# Mutating a helical minibinder against a DUF192 protein

The target was a DUF192 domain-containing protein from Candidatus Tokpelaia sp., possibly just one domain of it: MVSGSSADNNTPMALPVDKAPLIVATNKGRQIFAAEIARSDDEKARGLMYRRQFPENRAMMFVFAPEERVVTMWMDNTPLPLDMIFADKQGKIVYIYEHAEPFSHKLISSLHPVSYVVELRAGQARARGIKAGQKMLHPAICGECK

The starting minibinder had 71 residues: FDEEAALRKMSYLEIVKAINKNFGKYLPTFMIFYLLYIAEKADSSDDEEEKEKDRNIFISLYKQLQEIAAQ

The target site was mostly loops, with a hydrophobic stretch around M73, W74 and L107 beside a helix carrying D41, K44 and A45. The binder met it with the end of helix 2, the following loop, and helices 3 and 4.

Nothing here was measured: all structures were computed, and each change in binding reflects how a structure prediction model rated that variant's interface. Each mutant was built on and compared with the parent sequence, meaning the best design up to that point.

## M31I/Y34H

Both positions were on binder helix 3. M31 packed against target M73, W74 and L107, while Y34 lay against target M49 and W74 and hydrogen bonded to D76 and N77. Modelled with the target, M31I/Y34H was seemingly a much weaker binder.

I31 only grazed target T72 and W74, and H34 kept W74 and D76 but lost M49 and N77. Binder F33 and I68 also lost their packing. Both replacements probably had too little reach, though their effects could not be separated.

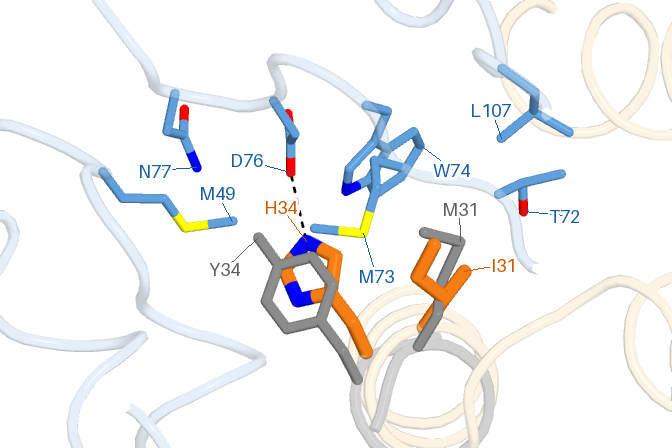
M31I/Y34H near target M73, W74 and D76, with old side chains gray, new ones orange and target residues blue. In every panel, a dashed line is a polar contact in that particular model; a bond that most other predictions lack is treated as absent in the text.

## Y34L

This mutation put an aliphatic side chain in place of the tyrosine spanning target M49, W74, D76 and N77. Against the target, Y34L made for a far worse predicted binder.

The model could not place the mutant confidently. Leucine has neither a ring nor a hydroxyl, and this partly polar spot probably needed tyrosine's mix of packing and hydrogen bonding.

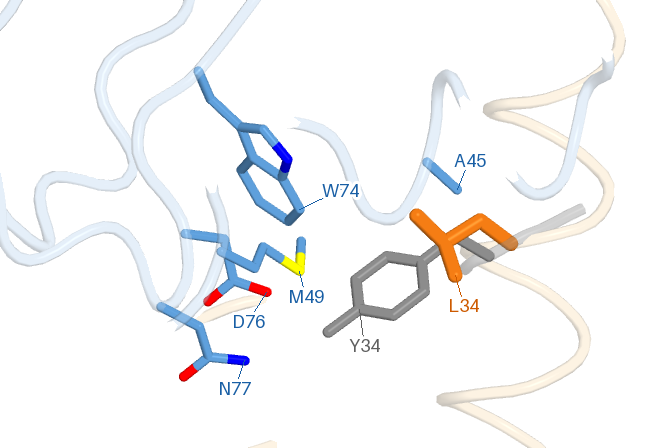
Y34L laid onto the parent's pose, beside target M49, W74, D76 and N77.

## L27F/F30I

Binder L27, in the loop, packed against target L107 and made a backbone hydrogen bond to R69. F30, on helix 3, sat among target D41, K44, A45, F64 and M73. L27F/F30I appeared to impair predicted binding severely.

No reliable pose emerged. Isoleucine may have underfilled the space around position 30, or phenylalanine may have crowded the loop.

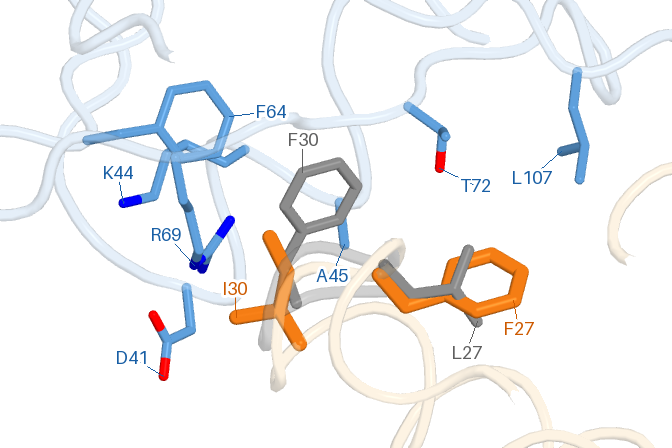
L27F/F30I with target D41, K44, F64, R69 and L107.

## K25R/L65N

Binder K25, on helix 2, had a backbone hydrogen bond to target R69, and L65, on helix 4, rested on target L107. The modelled K25R/L65N variant looked like a much weaker binder.

Its position on the target was uncertain. K25R preserved the charge, so the likelier cause was a polar asparagine facing a leucine, but neither mutation was tested alone.

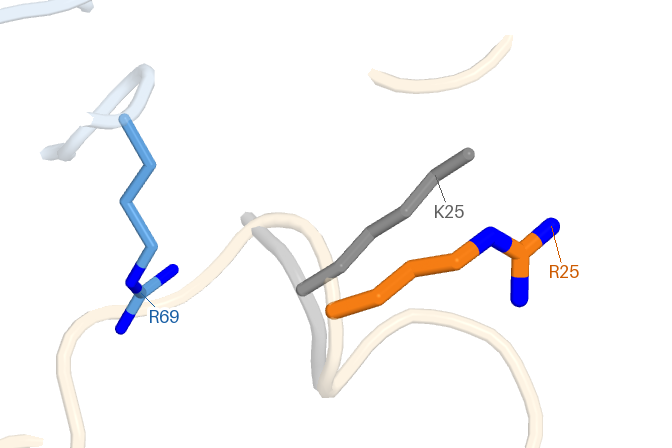
K25R laid onto the parent's pose, next to target R69.

## F30Y/I68D

Here a hydroxyl was added to binder F30, by target F64 and M73, and a charge replaced I68, which touched target L107 from helix 4. In the prediction, F30Y/I68D made for a far worse binder.

Again there was no dependable pose. Burying either polar group would cost hydration, and aspartate also favors helices less than isoleucine does, so either change could have been responsible.

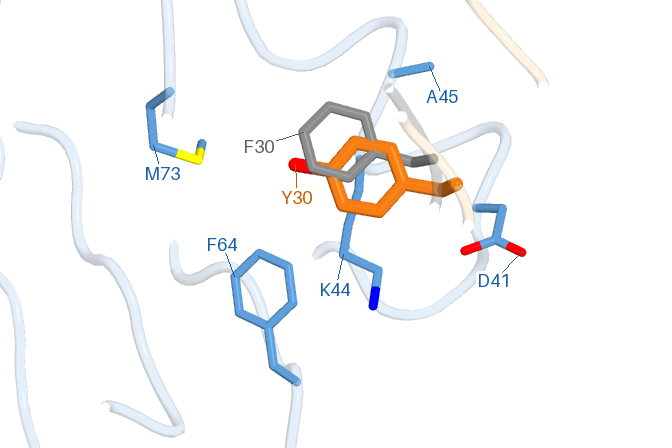
F30Y laid onto the parent's pose, among target D41, K44, A45, F64 and M73.

## T29R/Q64Y

Binder T29, on helix 3, just brushed target D41 and R69. Q64, on helix 4, hydrogen bonded to the backbone of target H105 and L107 and packed against K106 and L107. T29R/Q64Y appeared to weaken modelled binding sharply.

The complex was too uncertain to read contacts from. Losing the glutamine amide, which can both donate and accept hydrogen bonds, was one plausible cause.

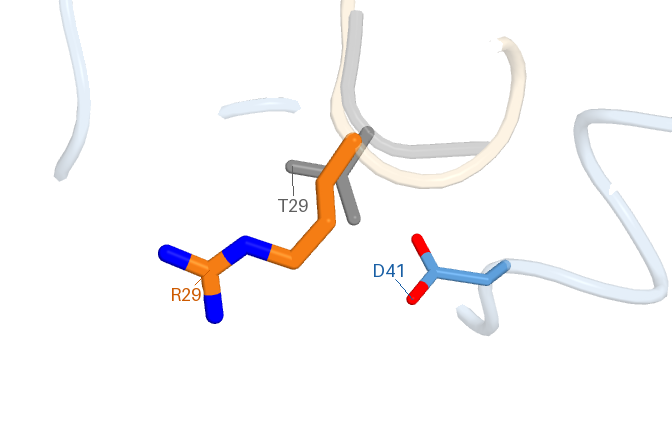
T29R laid onto the parent's pose, near target D41.

## Q64F

This time binder Q64, the partner of the target's H105 to L107 backbone, was changed alone. The Q64F variant was predicted to be a far weaker binder.

It also lacked a trustworthy pose. Phenylalanine cannot satisfy backbone polar groups, and the two aromatic substitutions together suggested that this position needed an amide more than bulk.

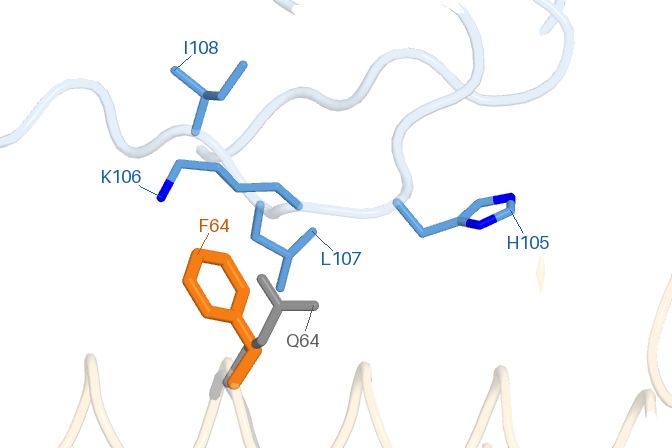
Q64F laid onto the parent's pose, beside target H105, K106 and L107.

## M31Y

Tyrosine replaced the flexible binder methionine lying across target M73, W74 and L107. Against the target, M31Y made for a much worse binder in the model.

Y31 packed against target T72 and W74 but lost M73 and L107. Binder F30 also left target M73, and F33 left D41. The hydroxyl may have suited this greasy patch poorly and nudged helix 3 aside.

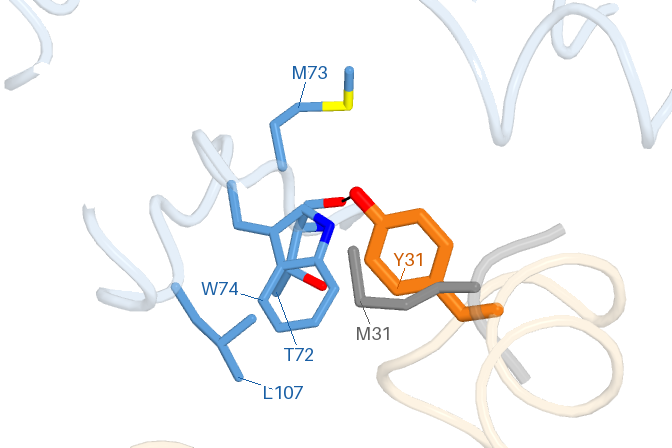
M31Y with target T72, M73, W74 and L107.

## L27I

Binder L27, which touched target L107 and bonded to R69 through backbone, was swapped for its beta-branched isomer. L27I appeared to improve predicted binding, and it became the parent sequence.

I27 kept the bond but gave up L107, while neighboring P28 gained packing on target T72. The branching may have settled the loop into a better shape, since the gain was not in the side chain's own contacts.

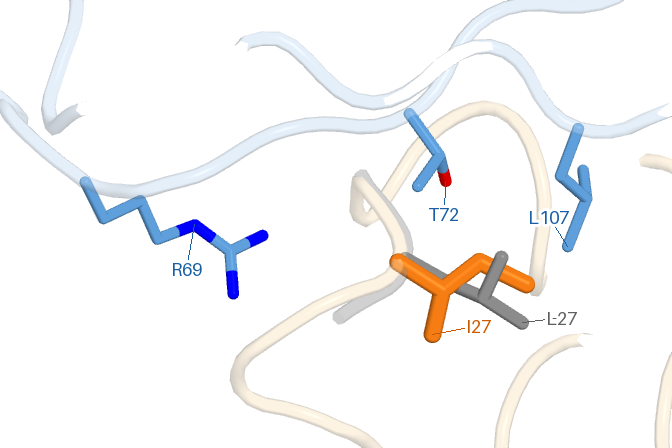
L27I with target R69, T72 and L107.

## M31F/F33K

On binder helix 3, M31 contacted target M73, W74 and L107, and F33 leaned on target D41. Modelled in the complex, M31F/F33K was seemingly a stronger binder, so both mutations joined L27I in the parent sequence.

F31 kept methionine's partners and added target T72, while K33 still packed against D41 and now formed a salt bridge with it. Binder P28 gained target V71, and I68 gained S109. Phenylalanine plausibly offered more reach than isoleucine without tyrosine's hydroxyl, and lysine complemented the acid. Neither could be credited alone.

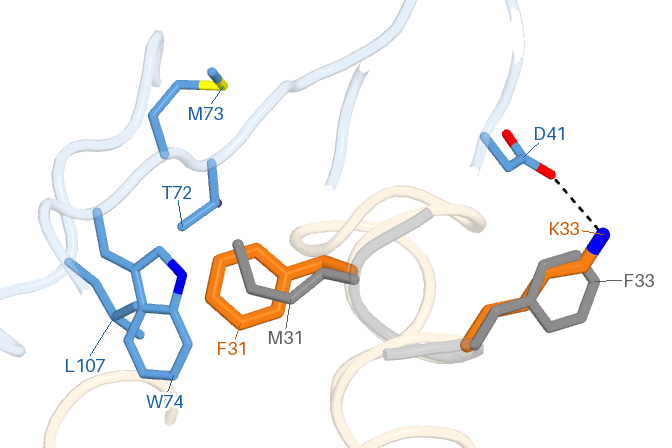
M31F/F33K with target D41, T72, M73, W74 and L107.

## I68Y

Binder I68, late in helix 4, now packed against target L107 and S109. I68Y made for a far worse predicted binder.

Y68 retained both contacts and added a hydrogen bond to the backbone of target L107. The contacts did not explain the drop.

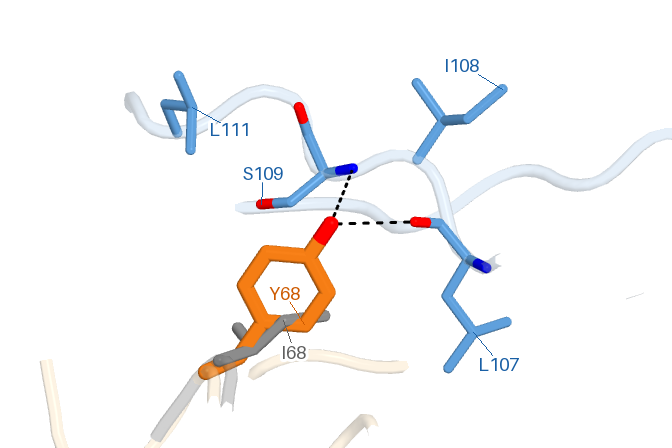
I68Y beside target L107, S109 and L111.

## I27Y/Y37L

Binder I27 held its backbone bond to target R69, and Y37, on helix 3, hydrogen bonded to target D8 in this parent. I27Y/Y37L appeared to do heavy damage to modelled binding.

Y27 kept its bond, but L37 lost D8 and only skimmed target S3. Although binder Y34 gained packing on target D76, packing was lost by P28 on T72, F30 on M73 and K33 on D41. A bulky loop residue, the missing hydroxyl or both may have unsettled the fit.

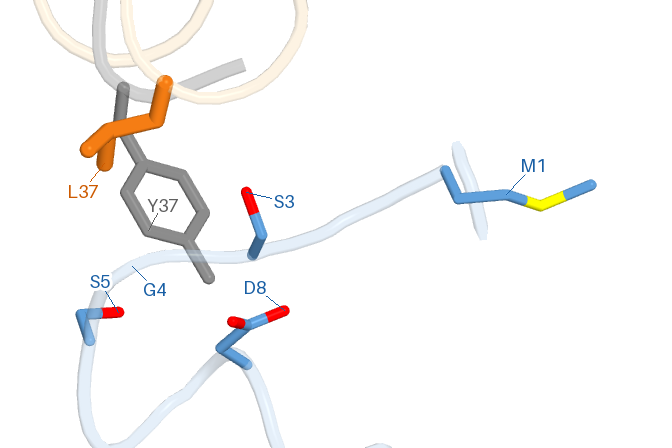
Y37L near target S3 and D8.

## Q71N

The binder's last residue, Q71, made only glancing contact with target L111. In the modelled complex, Q71N seemed about equal as a binder, and the parent was kept.

N71 had no lasting contact, and binder I57 lost the packing on target W74 that it had in this parent. The terminus probably contributed little.

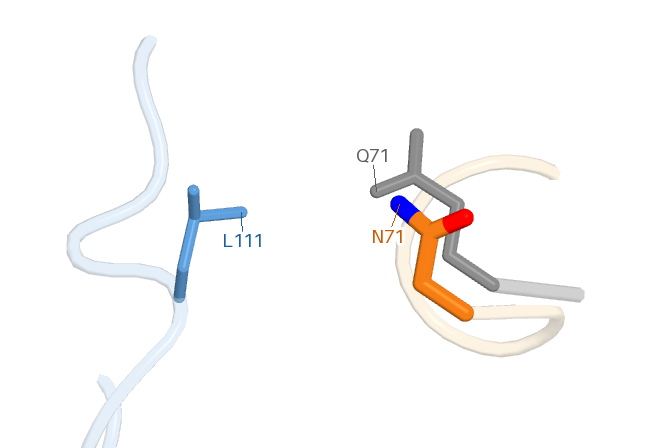
Q71N near target L111.

## F30W

This mutation enlarged the binder ring nestled among target D41, K44, A45, F64 and M73. Against the target, F30W was computed to make a much worse binder.

W30 touched the same residues, and binder I57 came off target W74. Q71N had tolerated that same loss, so the contacts gave no clear reason. The indole may simply have fitted the space less well.

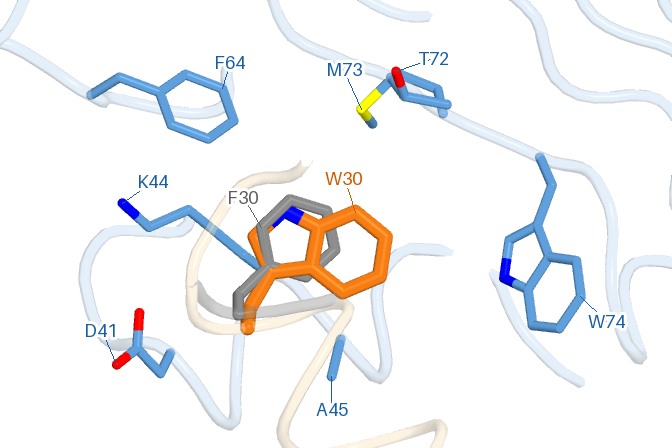
F30W among target D41, K44, A45, F64 and M73.

## Y37R/L61W

Binder Y37 bonded to target D8, and L61, on helix 4, packed against target W74 and L107. Y37R/L61W appeared to impair predicted binding greatly.

R37 traded D8 for a salt bridge with target D42. W61 left target W74, packed against D76 and L107, and bonded to the H105 backbone. Binder F30 gained target W74, but P28 lost T72, I57 lost W74 and I68 lost L107. The new polar contacts presumably could not offset the disturbed packing, whichever mutation caused it.

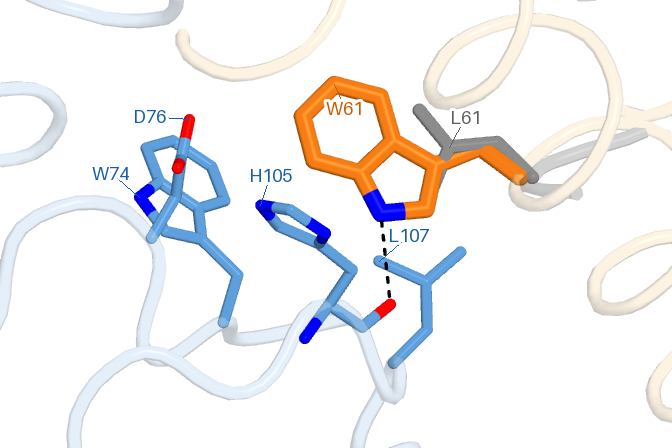
L61W with target W74, D76, H105 and L107.

## Q71M

A hydrophobic side chain replaced the binder's terminal glutamine, which hardly reached target L111. The modelled Q71M variant was seemingly little different as a binder and was not carried forward.

M71 did pack against L111, but a contact from a probably mobile chain end seemed to count for little.

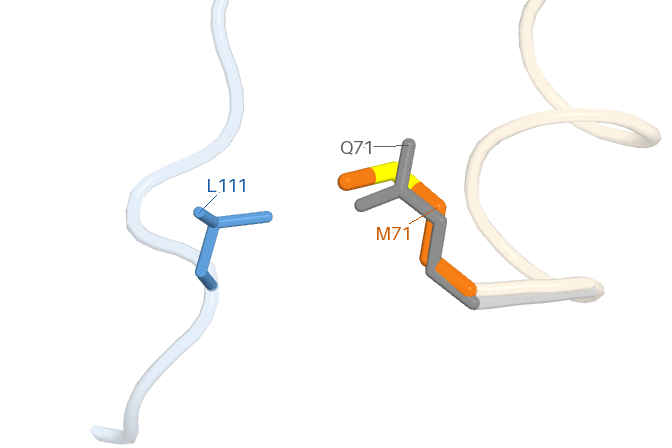
Q71M beside target L111.

## L61H

Binder L61, against target W74 and L107, was changed alone to a polar ring. L61H made for a far worse binder in the prediction.

H61 kept both partners and bonded to the target H105 backbone. Binder Y26 gained target V70 and T29 gained D41, but P28 lost T72, Y34 lost A45 and I57 lost W74. As with tryptophan, a rigid ring seemed to shift the interface where leucine had fitted.

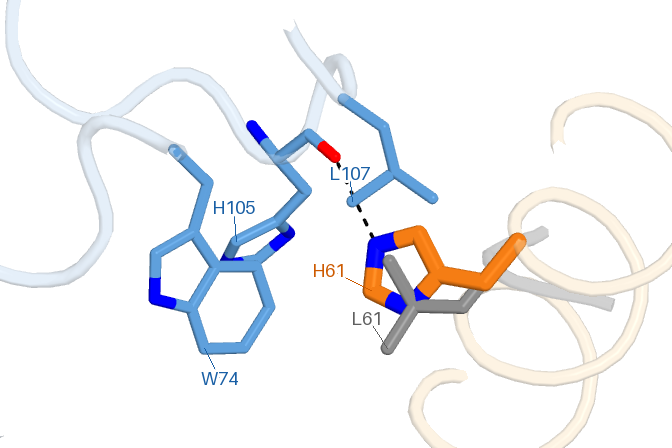
L61H with target W74, H105 and L107.

## The best design and what this target wants

The best design carried L27I/M31F/F33K and was predicted to bind far better than the start, with a confidently modelled interface: FDEEAALRKMSYLEIVKAINKNFGKYIPTFFIKYLLYIAEKADSSDDEEEKEKDRNIFISLYKQLQEIAAQ

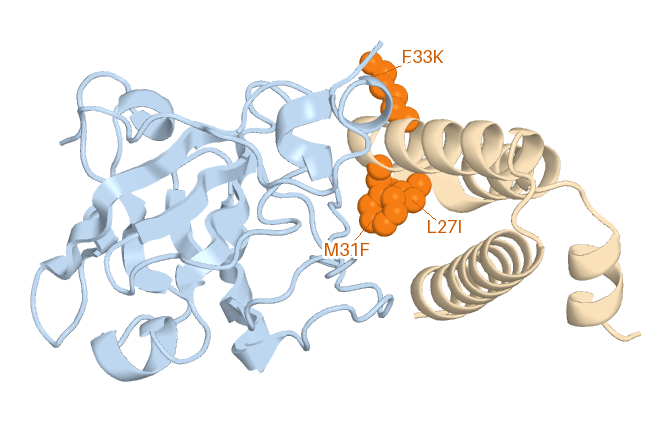
The final complex, with the target pale blue, the binder pale orange and side chains that differ from the start as orange spheres.

The predictions favored a closely fitted hydrophobic center. That meant binder F30 between the target's D41 to A45 helix and its F64 and M73, binder F31 across target T72, M73, W74 and L107, and aliphatic L61, L65 and I68 around target L107. In the loop they preferred isoleucine to leucine at 27, with P28 against target F64, V71 and T72 and nearby backbone bonds to R69 and T72.

Around that center, the models favored matched polar groups: binder Y34 reaching target D76 while covering M49 and W74, and the Q64 amide meeting the target's H105 and L107 backbone. Binder K33 opposite target D41 and Y37 opposite D8 also fitted, though neither was tested alone. Position 71 made little difference.

The predictions argued against tryptophan at 30, tyrosine at 31 or 68, leucine at 34, histidine at 61 and aromatics at 64. An added hydrogen bond or salt bridge was no guarantee of better predicted binding, especially when the surrounding packing shifted.